Scientist: What surface of the target does the binder cover?

Colleague: The target is a DUF2190 family protein from Eubacteriales, possibly a single domain of it. The binder, a nanobody, covers a patch made mostly of loops, with polar and charged side chains, exposed backbone and a little adjoining strand. Every structure and outcome here is a computed prediction of binding, and none comes from an assay.

Scientist: We number each chain sequentially, without an antibody scheme.

The target is: MAKATFIQEGKIINFTAQKEIAYNDIVPIGNCVGVAAESIRVGSTGGVRMTGVYEMPAAAETMDVGDTLYWDNDNNYVTKTKGELTCIAGIAVSKKAGSGAGTVYCRIG

The starting nanobody is: EVQLVESGGGVVQPGGSLRLSCVASRIDLEYQPMAWYRQTPGNQRDWLATIDFNGDTNYADSVKGRFTVSRDNAKNTVYLQMNSLRPEDTALYYCRDKNYSYWGQGTLVTVSS

Computed backbone of the complex, before any changes:
């Protein structure tokens, strides 16, 4: 029977940047995202938030609470459309009208 | 100085096959979602296939069933197996690290009748 050992809370992890990261940047990590807790220079290690609800730029799509949102790193918004995308940002926890660009509250983690 | 280097391109007859390779240096591909794109002159790069962090794959409709993306973490290499090639598959093929947006230099595939 496998067991786990507690290491840390996990709300913020240490992340070594491969590109410059600014405070509050949405940072793709593997198949998920984090939100930078500080500015991080290339090659340096800094804090990235791995949980929480964040207001994020969103595609011109209707979004409802519970929708799975993907991070579009090229267009810098969240979208319901997976297409070529690999990062799941999280789920929508607010509604967004589909008539234009805007924001949505996204719970990451 | 992350580098992605594509290889395996060449000239092939319609119906033929090629396997493209993308070897990475100074980045571990095991932890990165990777993708293949292609580009014809005067056009934007078209997405073809993605292999994500968990090894799950996804394909554009135009290549689904003909192309297969795979990864060999021990060799730090991503592959694109291309079968049943058609003249319209003629293009410059690129691999890409999706999270950091590093691109390779491309490898040319020519499918000529």
């Amino acid at each position: 029977m496998a067991k786990a050992t507690f290491i840390q809370e996990g709300k913020i992890i240490n992340f070594t940047a491969q590109k410059e990261i600014a405070y509050n940047d949405i940072v793709p990590i593997g198949n998920c995202v984090g939100v930078a807790a500080e500015s991080i220079r290339v090659g340096s290690t800094g804090g990235v938030r791995m949980t929480g609800v964040y207001e994020m730029p969103a595609a011109a799509e209707t979004m409802d609470v519970g929708d799975t949102l993907y991070w579009d790193n090229d267009n810098n918004y969240v979208t319901k459309t997976k297409g070529e995308l690999t990062c799941i940002a999280g789920i929508a926890v607010s509604k967004k009208a589909g008539s234009g660009a805007g924001t949505v509250y996204c719970r990451i983690g | 100085e992350v580098q992605l280097v594509e290889s395996g391109g060449g000239v092939v007859q319609p119906g033929g096959s090629l396997r493209l390779s993308c070897v990475a240096s100074r980045i571990d591909l095991e932890y990165q979602p990777m993708a293949w794109y292609r580009q014809t002159p005067g056009n934007q790069r078209d997405w073809l296939a993605t292999i994500d962090f968990n090894g799950d794959t996804n394909y554009a409709d135009s290549v689904k069933g003909r192309f297969t993306v795979s990864r060999d973490n021990a060799k730090n290499t991503v592959y694109l197996q291309m079968n049943s090639l058609r003249p319209e598959d003629t293009a410059l093929y690129y691999c890409r690290d999706k999270n950091y947006s590093y691109w390779g230099q491309g490898t040319l595939v020519t499918v000529s009748s």

The first step changes the binder's tyrosine 31 to threonine in CDR1 and aspartate 52 to histidine in CDR2. What do the old residues touch?

Colleague: Tyr31 only grazes the target's Gly30, while Asp52 hydrogen-bonds to its Asn31 and rests against Asn31 and Thr86. The variant is expected to be a much weaker binder, and it has no reliable pose. Losing Asp52 seems the likelier cause, but the changes come together.

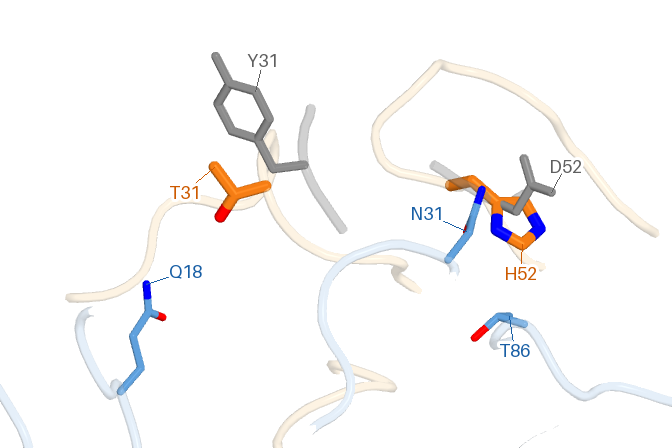
Aspartate 52 to histidine and tyrosine 31 to threonine with the target's Gln18, Asn31 and Thr86, old side chains in gray, new ones in orange and target residues in blue. Only one of the repeated predictions is pictured each time, with dashes for its possible hydrogen bonds; the description keeps to bonds found in a majority of the models.

Scientist: Back on the starting design, what about lysine 98 to arginine in CDR3?

Colleague: Lys98 forms a salt bridge with the target's Glu84. The variant is far superior by the score and becomes the incumbent, the design that further changes build on. Arg98 pairs with the target's Asp74 and hydrogen-bonds to Asn73 and the Glu84 backbone. Its broad guanidinium group probably links these loops in a way that lysine's single amine cannot.

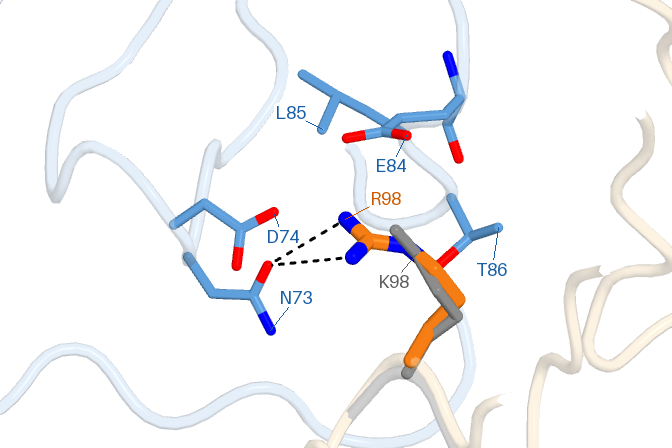
Lysine 98 to arginine with the target's Asn73, Asp74, Glu84 and Thr86.

Scientist: And threonine 50 to tyrosine in CDR2?

Colleague: Thr50 hydrogen-bonds to the backbone of the target's Glu84 and lies against Thr86. With tyrosine, the design is far inferior by the score. No convincing complex emerges, perhaps because the ring is too large for a spot so close to the target's backbone.

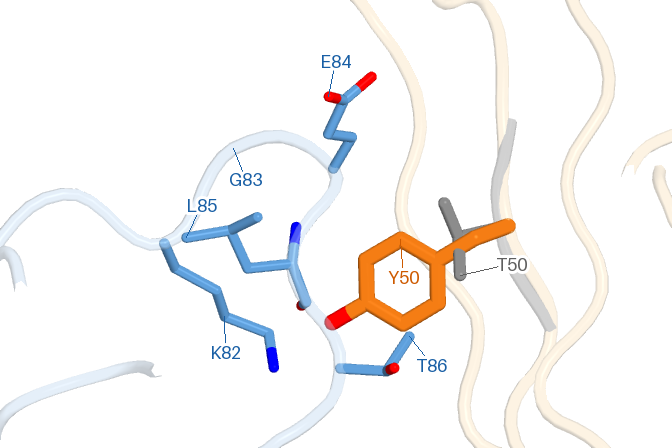
Threonine 50 to tyrosine, laid onto the earlier design's pose, with the target's Gly83, Glu84 and Thr86.

Scientist: How do asparagine 58 to tyrosine in CDR2 and asparagine 99 to tyrosine in CDR3 fare together?

Colleague: Asn58 hydrogen-bonds to the backbone of the target's Gly83. Asn99 does the same at Gly30 and touches Pro28. This is expected to be a far weaker binder, with no dependable placement. Bulky rings may not fit where compact amides meet backbone, though either change could be responsible.

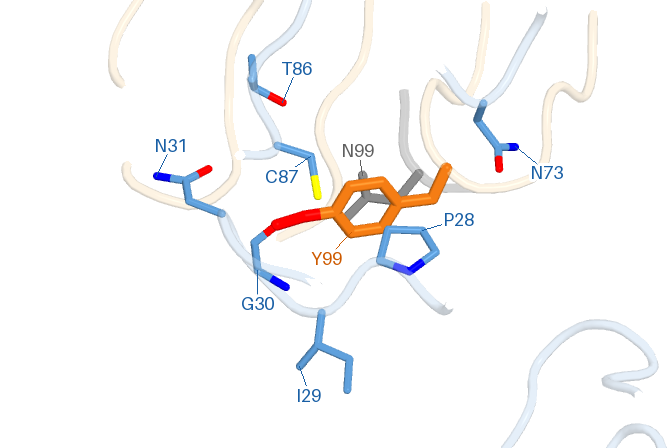
Asparagine 99 to tyrosine with the target's Pro28, Gly30, Asn31 and Asn73.

Scientist: Take phenylalanine 53 to leucine with asparagine 54 to leucine, both in CDR2.

Colleague: Phe53 sits against the target's Gly30 and Asn31, and its backbone hydrogen-bonds to Asn31, which Asn54 just brushes. The pair is superior by the score and gives the new incumbent. Leu53 keeps the packing without the hydrogen bond, and Leu54 stays marginal. Elsewhere, the binder's Arg96 and Arg98 gain salt bridges with Glu84. A small shift in seating may explain that, but neither change can be credited alone.

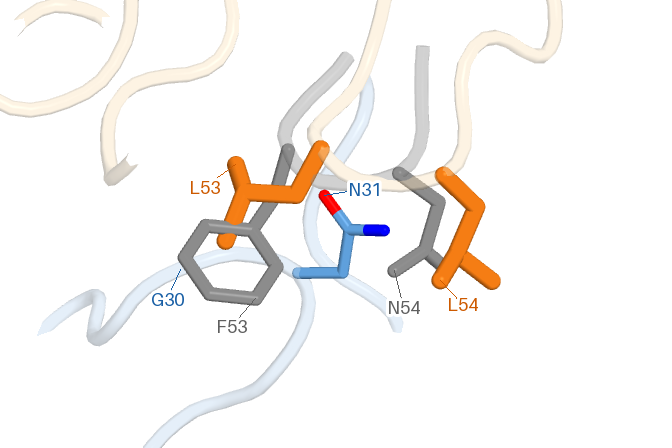
Phenylalanine 53 to leucine and asparagine 54 to leucine with the target's Gly30 and Asn31.

Scientist: What happens with arginine 98 to leucine?

Colleague: Arg98 now bridges the target's Asp74 and Glu84 and hydrogen-bonds to Asn73 and the Glu84 backbone. The result is expected to be a much weaker binder. Leu98 hardly reaches Asn73, Glu84 or Thr86. The binder's Asn99 gains a backbone hydrogen bond to Asn73, but Arg96 loses its salt bridge with Glu84, and the framework's Tyr37 and Trp47 lose packing on Glu84 and Gly83, respectively. A hydrocarbon cannot pair with the acids, so the surrounding interface apparently loosens too.

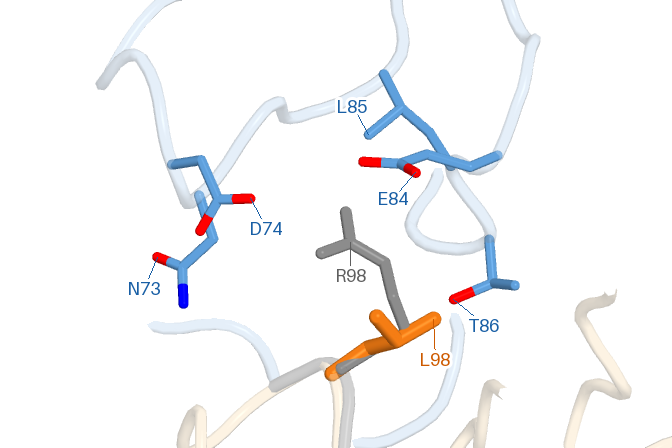
Arginine 98 to leucine with the target's Asn73, Asp74, Glu84 and Thr86.

Scientist: Suppose arginine 98 to leucine comes with leucine 54 to isoleucine.

Colleague: In the incumbent, Leu54 skims the target's Asn31, and Arg98 holds the polar network just described. By the score, this combination is far inferior, and the model cannot place it with confidence. Removing the arginine is very costly by itself, so we learn little about isoleucine.

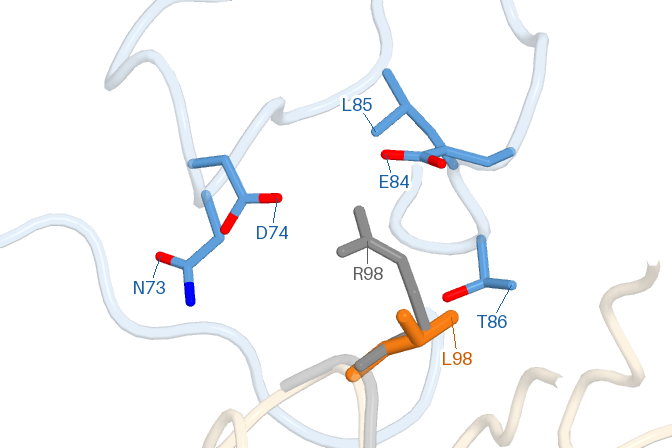
Arginine 98 to leucine with the target's Asn73, Asp74, Glu84 and Leu85.

Scientist: What of aspartate 52 to leucine, paired with arginine 96 to serine in CDR3?

Colleague: Asp52 still hydrogen-bonds to the target's Asn31 and packs there and on Thr86, while Arg96 forms salt bridges with Asp74 and Glu84. A much weaker binder is expected, and its pose is uncertain. Leucine cannot accept a hydrogen bond and serine has no charge, so either loss could matter.

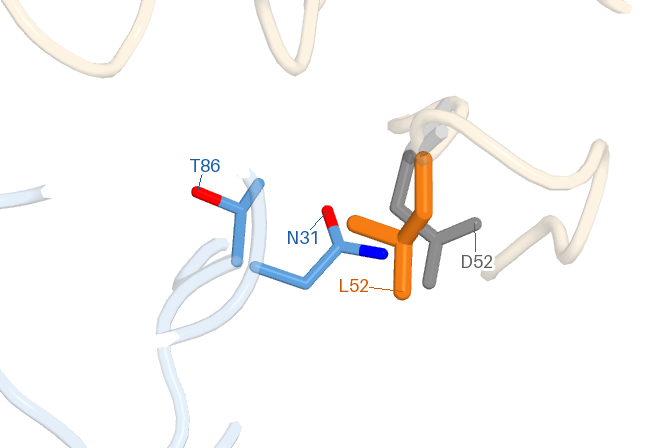
Aspartate 52 to leucine with the target's Asn31 and Thr86.

Scientist: How does threonine 50 to isoleucine do?

Colleague: Thr50 has its hydrogen bond to the target's Glu84 backbone and its contact with Thr86. This design is inferior by the score, so the incumbent stays. Ile50 packs against Glu84 and Thr86 but has no hydroxyl to bond with. The binder's Arg96 loses its salt bridge to Glu84 and Arg98 its bond to that residue's backbone, while Asn99 gains a backbone bond to Asn73. Nonpolar packing seems a poor substitute for a small hydrogen-bonding group here.

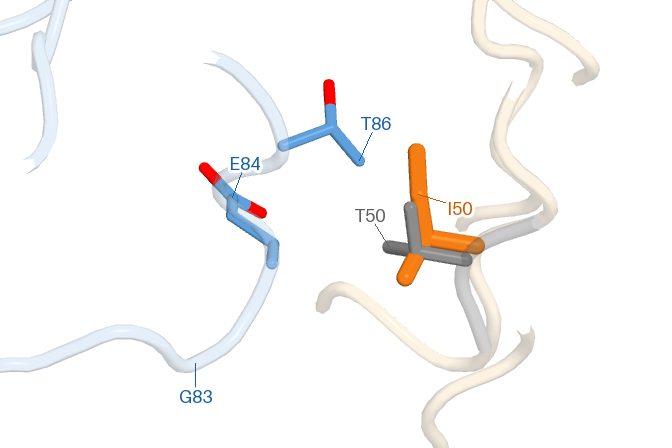
Threonine 50 to isoleucine with the target's Gly83, Glu84 and Thr86.

Scientist: Consider aspartate 52 to lysine with tyrosine 102 to asparagine in CDR3.

Colleague: Asp52 sits against the target's Asn31 and Thr86, and Tyr102 lies on Gln18 and Lys19. The variant comes out far inferior by the score, with no trustworthy docking. A reversed charge and a lost aromatic surface are both plausible causes, and this step cannot separate them.

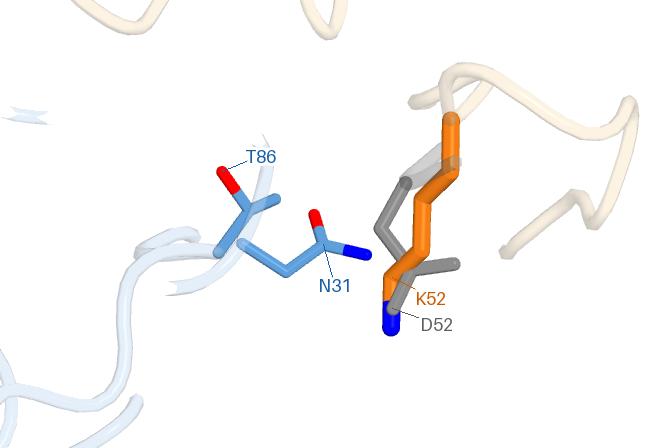
Aspartate 52 to lysine with the target's Asn31 and Thr86.

Scientist: And threonine 50 to serine together with leucine 53 to threonine?

Colleague: Thr50 bonds to the target's Glu84 backbone and touches Thr86, while Leu53 packs against Gly30 and Asn31. This one is expected to be a stronger binder and takes over as the incumbent. Ser50 keeps the hydrogen bond but leaves Thr86. Thr53 keeps the packing and hydrogen-bonds to Asn31 through both side chain and backbone. Meanwhile, the binder's Asp52 loses its bond to Asn31, and Arg98 its bond to the Glu84 backbone. Small hydroxyl side chains probably suit these polar loops, though each change's share is unknown.

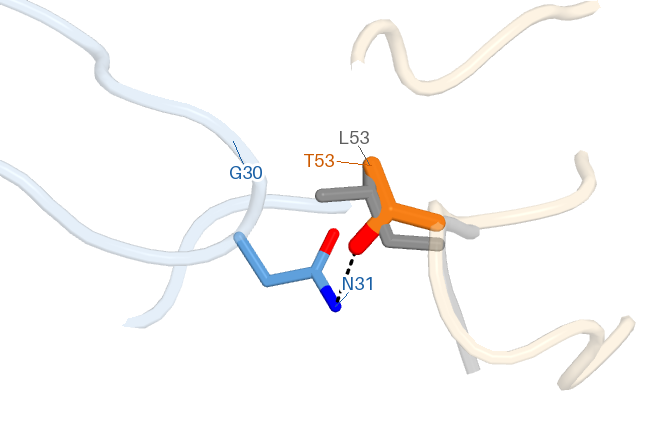
Leucine 53 to threonine with the target's Gly30 and Asn31.

Scientist: What does arginine 98 to serine do to that design?

Colleague: Arg98 hydrogen-bonds to the target's Asn73 and pairs with Asp74 and Glu84. Serine leaves the design far inferior by the score, without a credible pose. Polarity alone seems insufficient, since serine has neither the reach nor the charge to join the acids.

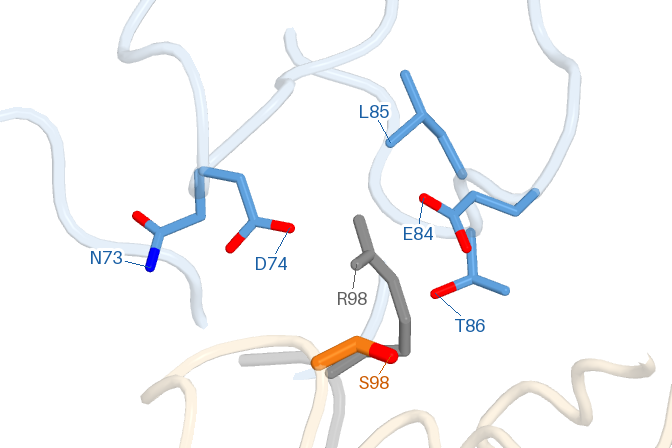
Arginine 98 to serine with the target's Asn73, Asp74, Glu84 and Thr86.

Scientist: How about asparagine 99 to serine and tyrosine 100 to phenylalanine, both in CDR3?

Colleague: Asn99 touches the target's Pro28 and bonds to the Gly30 backbone. Tyr100 packs against Gln18, and its backbone bonds to Lys19. The expectation is a much weaker binder, and no pose is well supported. Phenylalanine could in principle keep those contacts, so suspicion leans toward the shorter serine, but neither change is isolated.

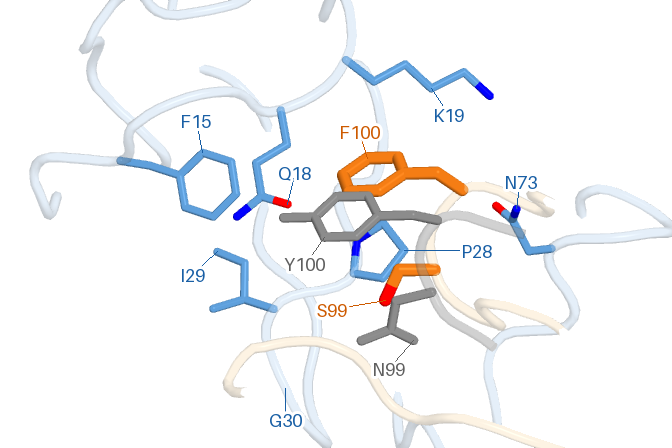
Asparagine 99 to serine and tyrosine 100 to phenylalanine with the target's Gln18, Lys19, Pro28 and Gly30.

Scientist: What about arginine 96 to phenylalanine?

Colleague: Arg96 forms salt bridges with the target's Asp74 and Glu84. The score makes this variant far inferior, and its position on the target is unresolved. An uncharged ring probably leaves the acids short of a partner, which also fits the earlier step that included serine here.

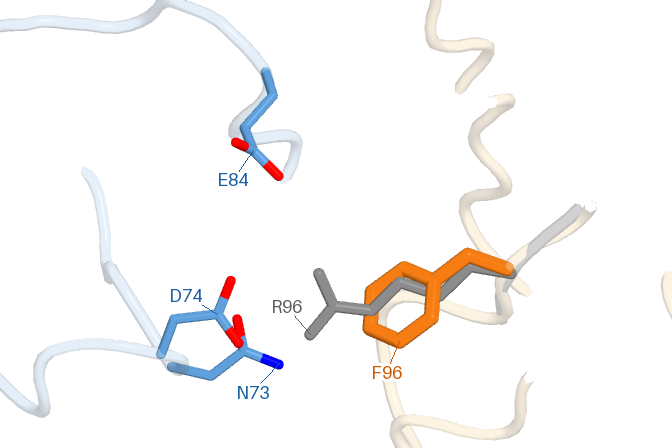
Arginine 96 to phenylalanine, laid onto the earlier design's pose, with the target's Asn73, Asp74 and Glu84.

Scientist: And leucine 54 to phenylalanine?

Colleague: Leu54 has only a glancing contact with the target's Asn31. The variant is about level by the score, and the incumbent remains. Phe54 makes just as little contact, so this position likely lies at the rim, where extra bulk matters little.

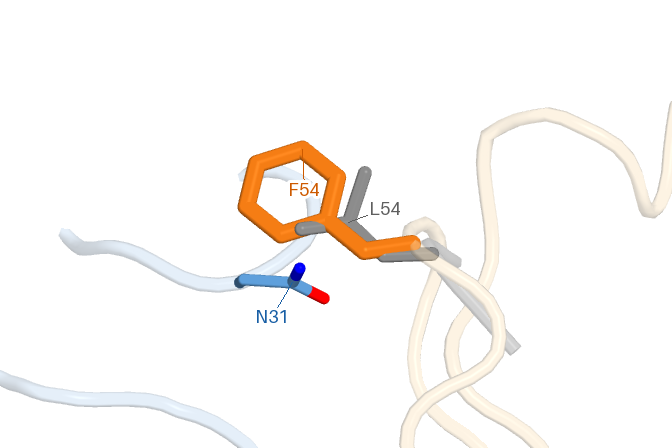
Leucine 54 to phenylalanine with the target's Asn31.

Scientist: What comes of tyrosine 102 to aspartate?

Colleague: Tyr102 hydrogen-bonds to the target's Gln18 and lies against Gln18 and Lys19. With aspartate, the nanobody is expected to be a far weaker binder, and the model finds no secure arrangement. An acid might seem a good partner for Lys19, but the ring's broad surface probably matters more, consistent with the earlier step that included asparagine here.

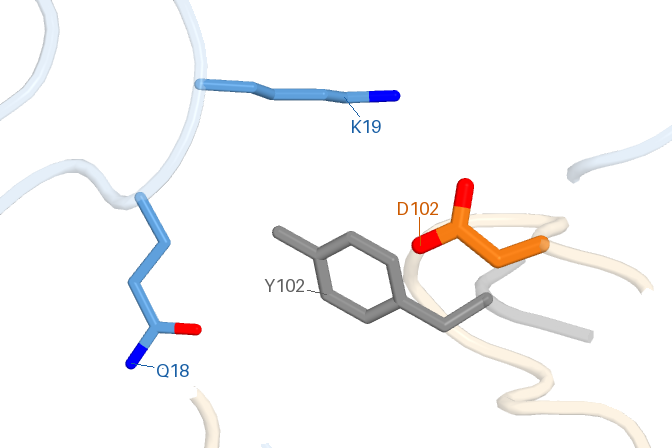
Tyrosine 102 to aspartate with the target's Gln18 and Lys19.

Scientist: Which design is best overall?

Colleague: The one carrying threonine 50 to serine, phenylalanine 53 to threonine, asparagine 54 to leucine and lysine 98 to arginine. It is expected to be a much stronger binder than the start, and its interface is predicted with confidence.

Its sequence is: EVQLVESGGGVVQPGGSLRLSCVASRIDLEYQPMAWYRQTPGNQRDWLASIDTLGDTNYADSVKGRFTVSRDNAKNTVYLQMNSLRPEDTALYYCRDRNYSYWGQGTLVTVSS

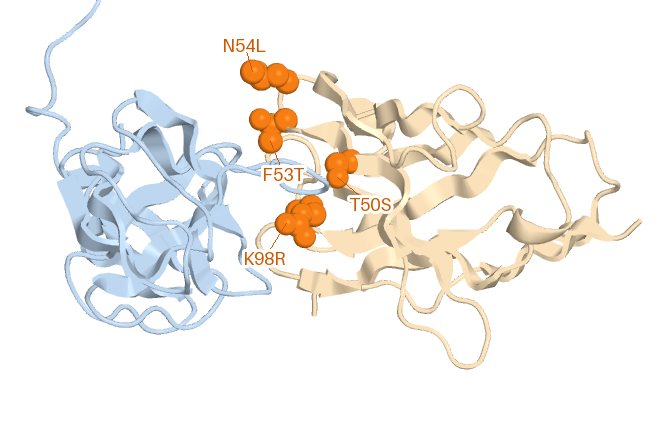
The whole final complex, with the target in pale blue, the binder in pale orange and side chains that differ from the start as orange spheres.

Scientist: So what does this target want from a binder?

Colleague: The predictions most clearly favor arginines at binder positions 96 and 98, facing the target's Asp74 and Glu84, with Arg98 also reaching Asn73. They favor a small hydroxyl side chain at 50 for the Glu84 backbone and tyrosine at 102 against Gln18 and Lys19. Threonine at 53 appears to suit Asn31, while 54 takes leucine or phenylalanine about equally.

The binder's Asp52, Asn58, Asn99 and Tyr100 look worth keeping, although they are only ever changed alongside another residue. Pro33, Tyr37 and Trp47 also contact the target but are untested. The predictions argue against uncharged replacements for either arginine, bulky or nonpolar side chains at 50, and trading the ring at 102 for a short acid.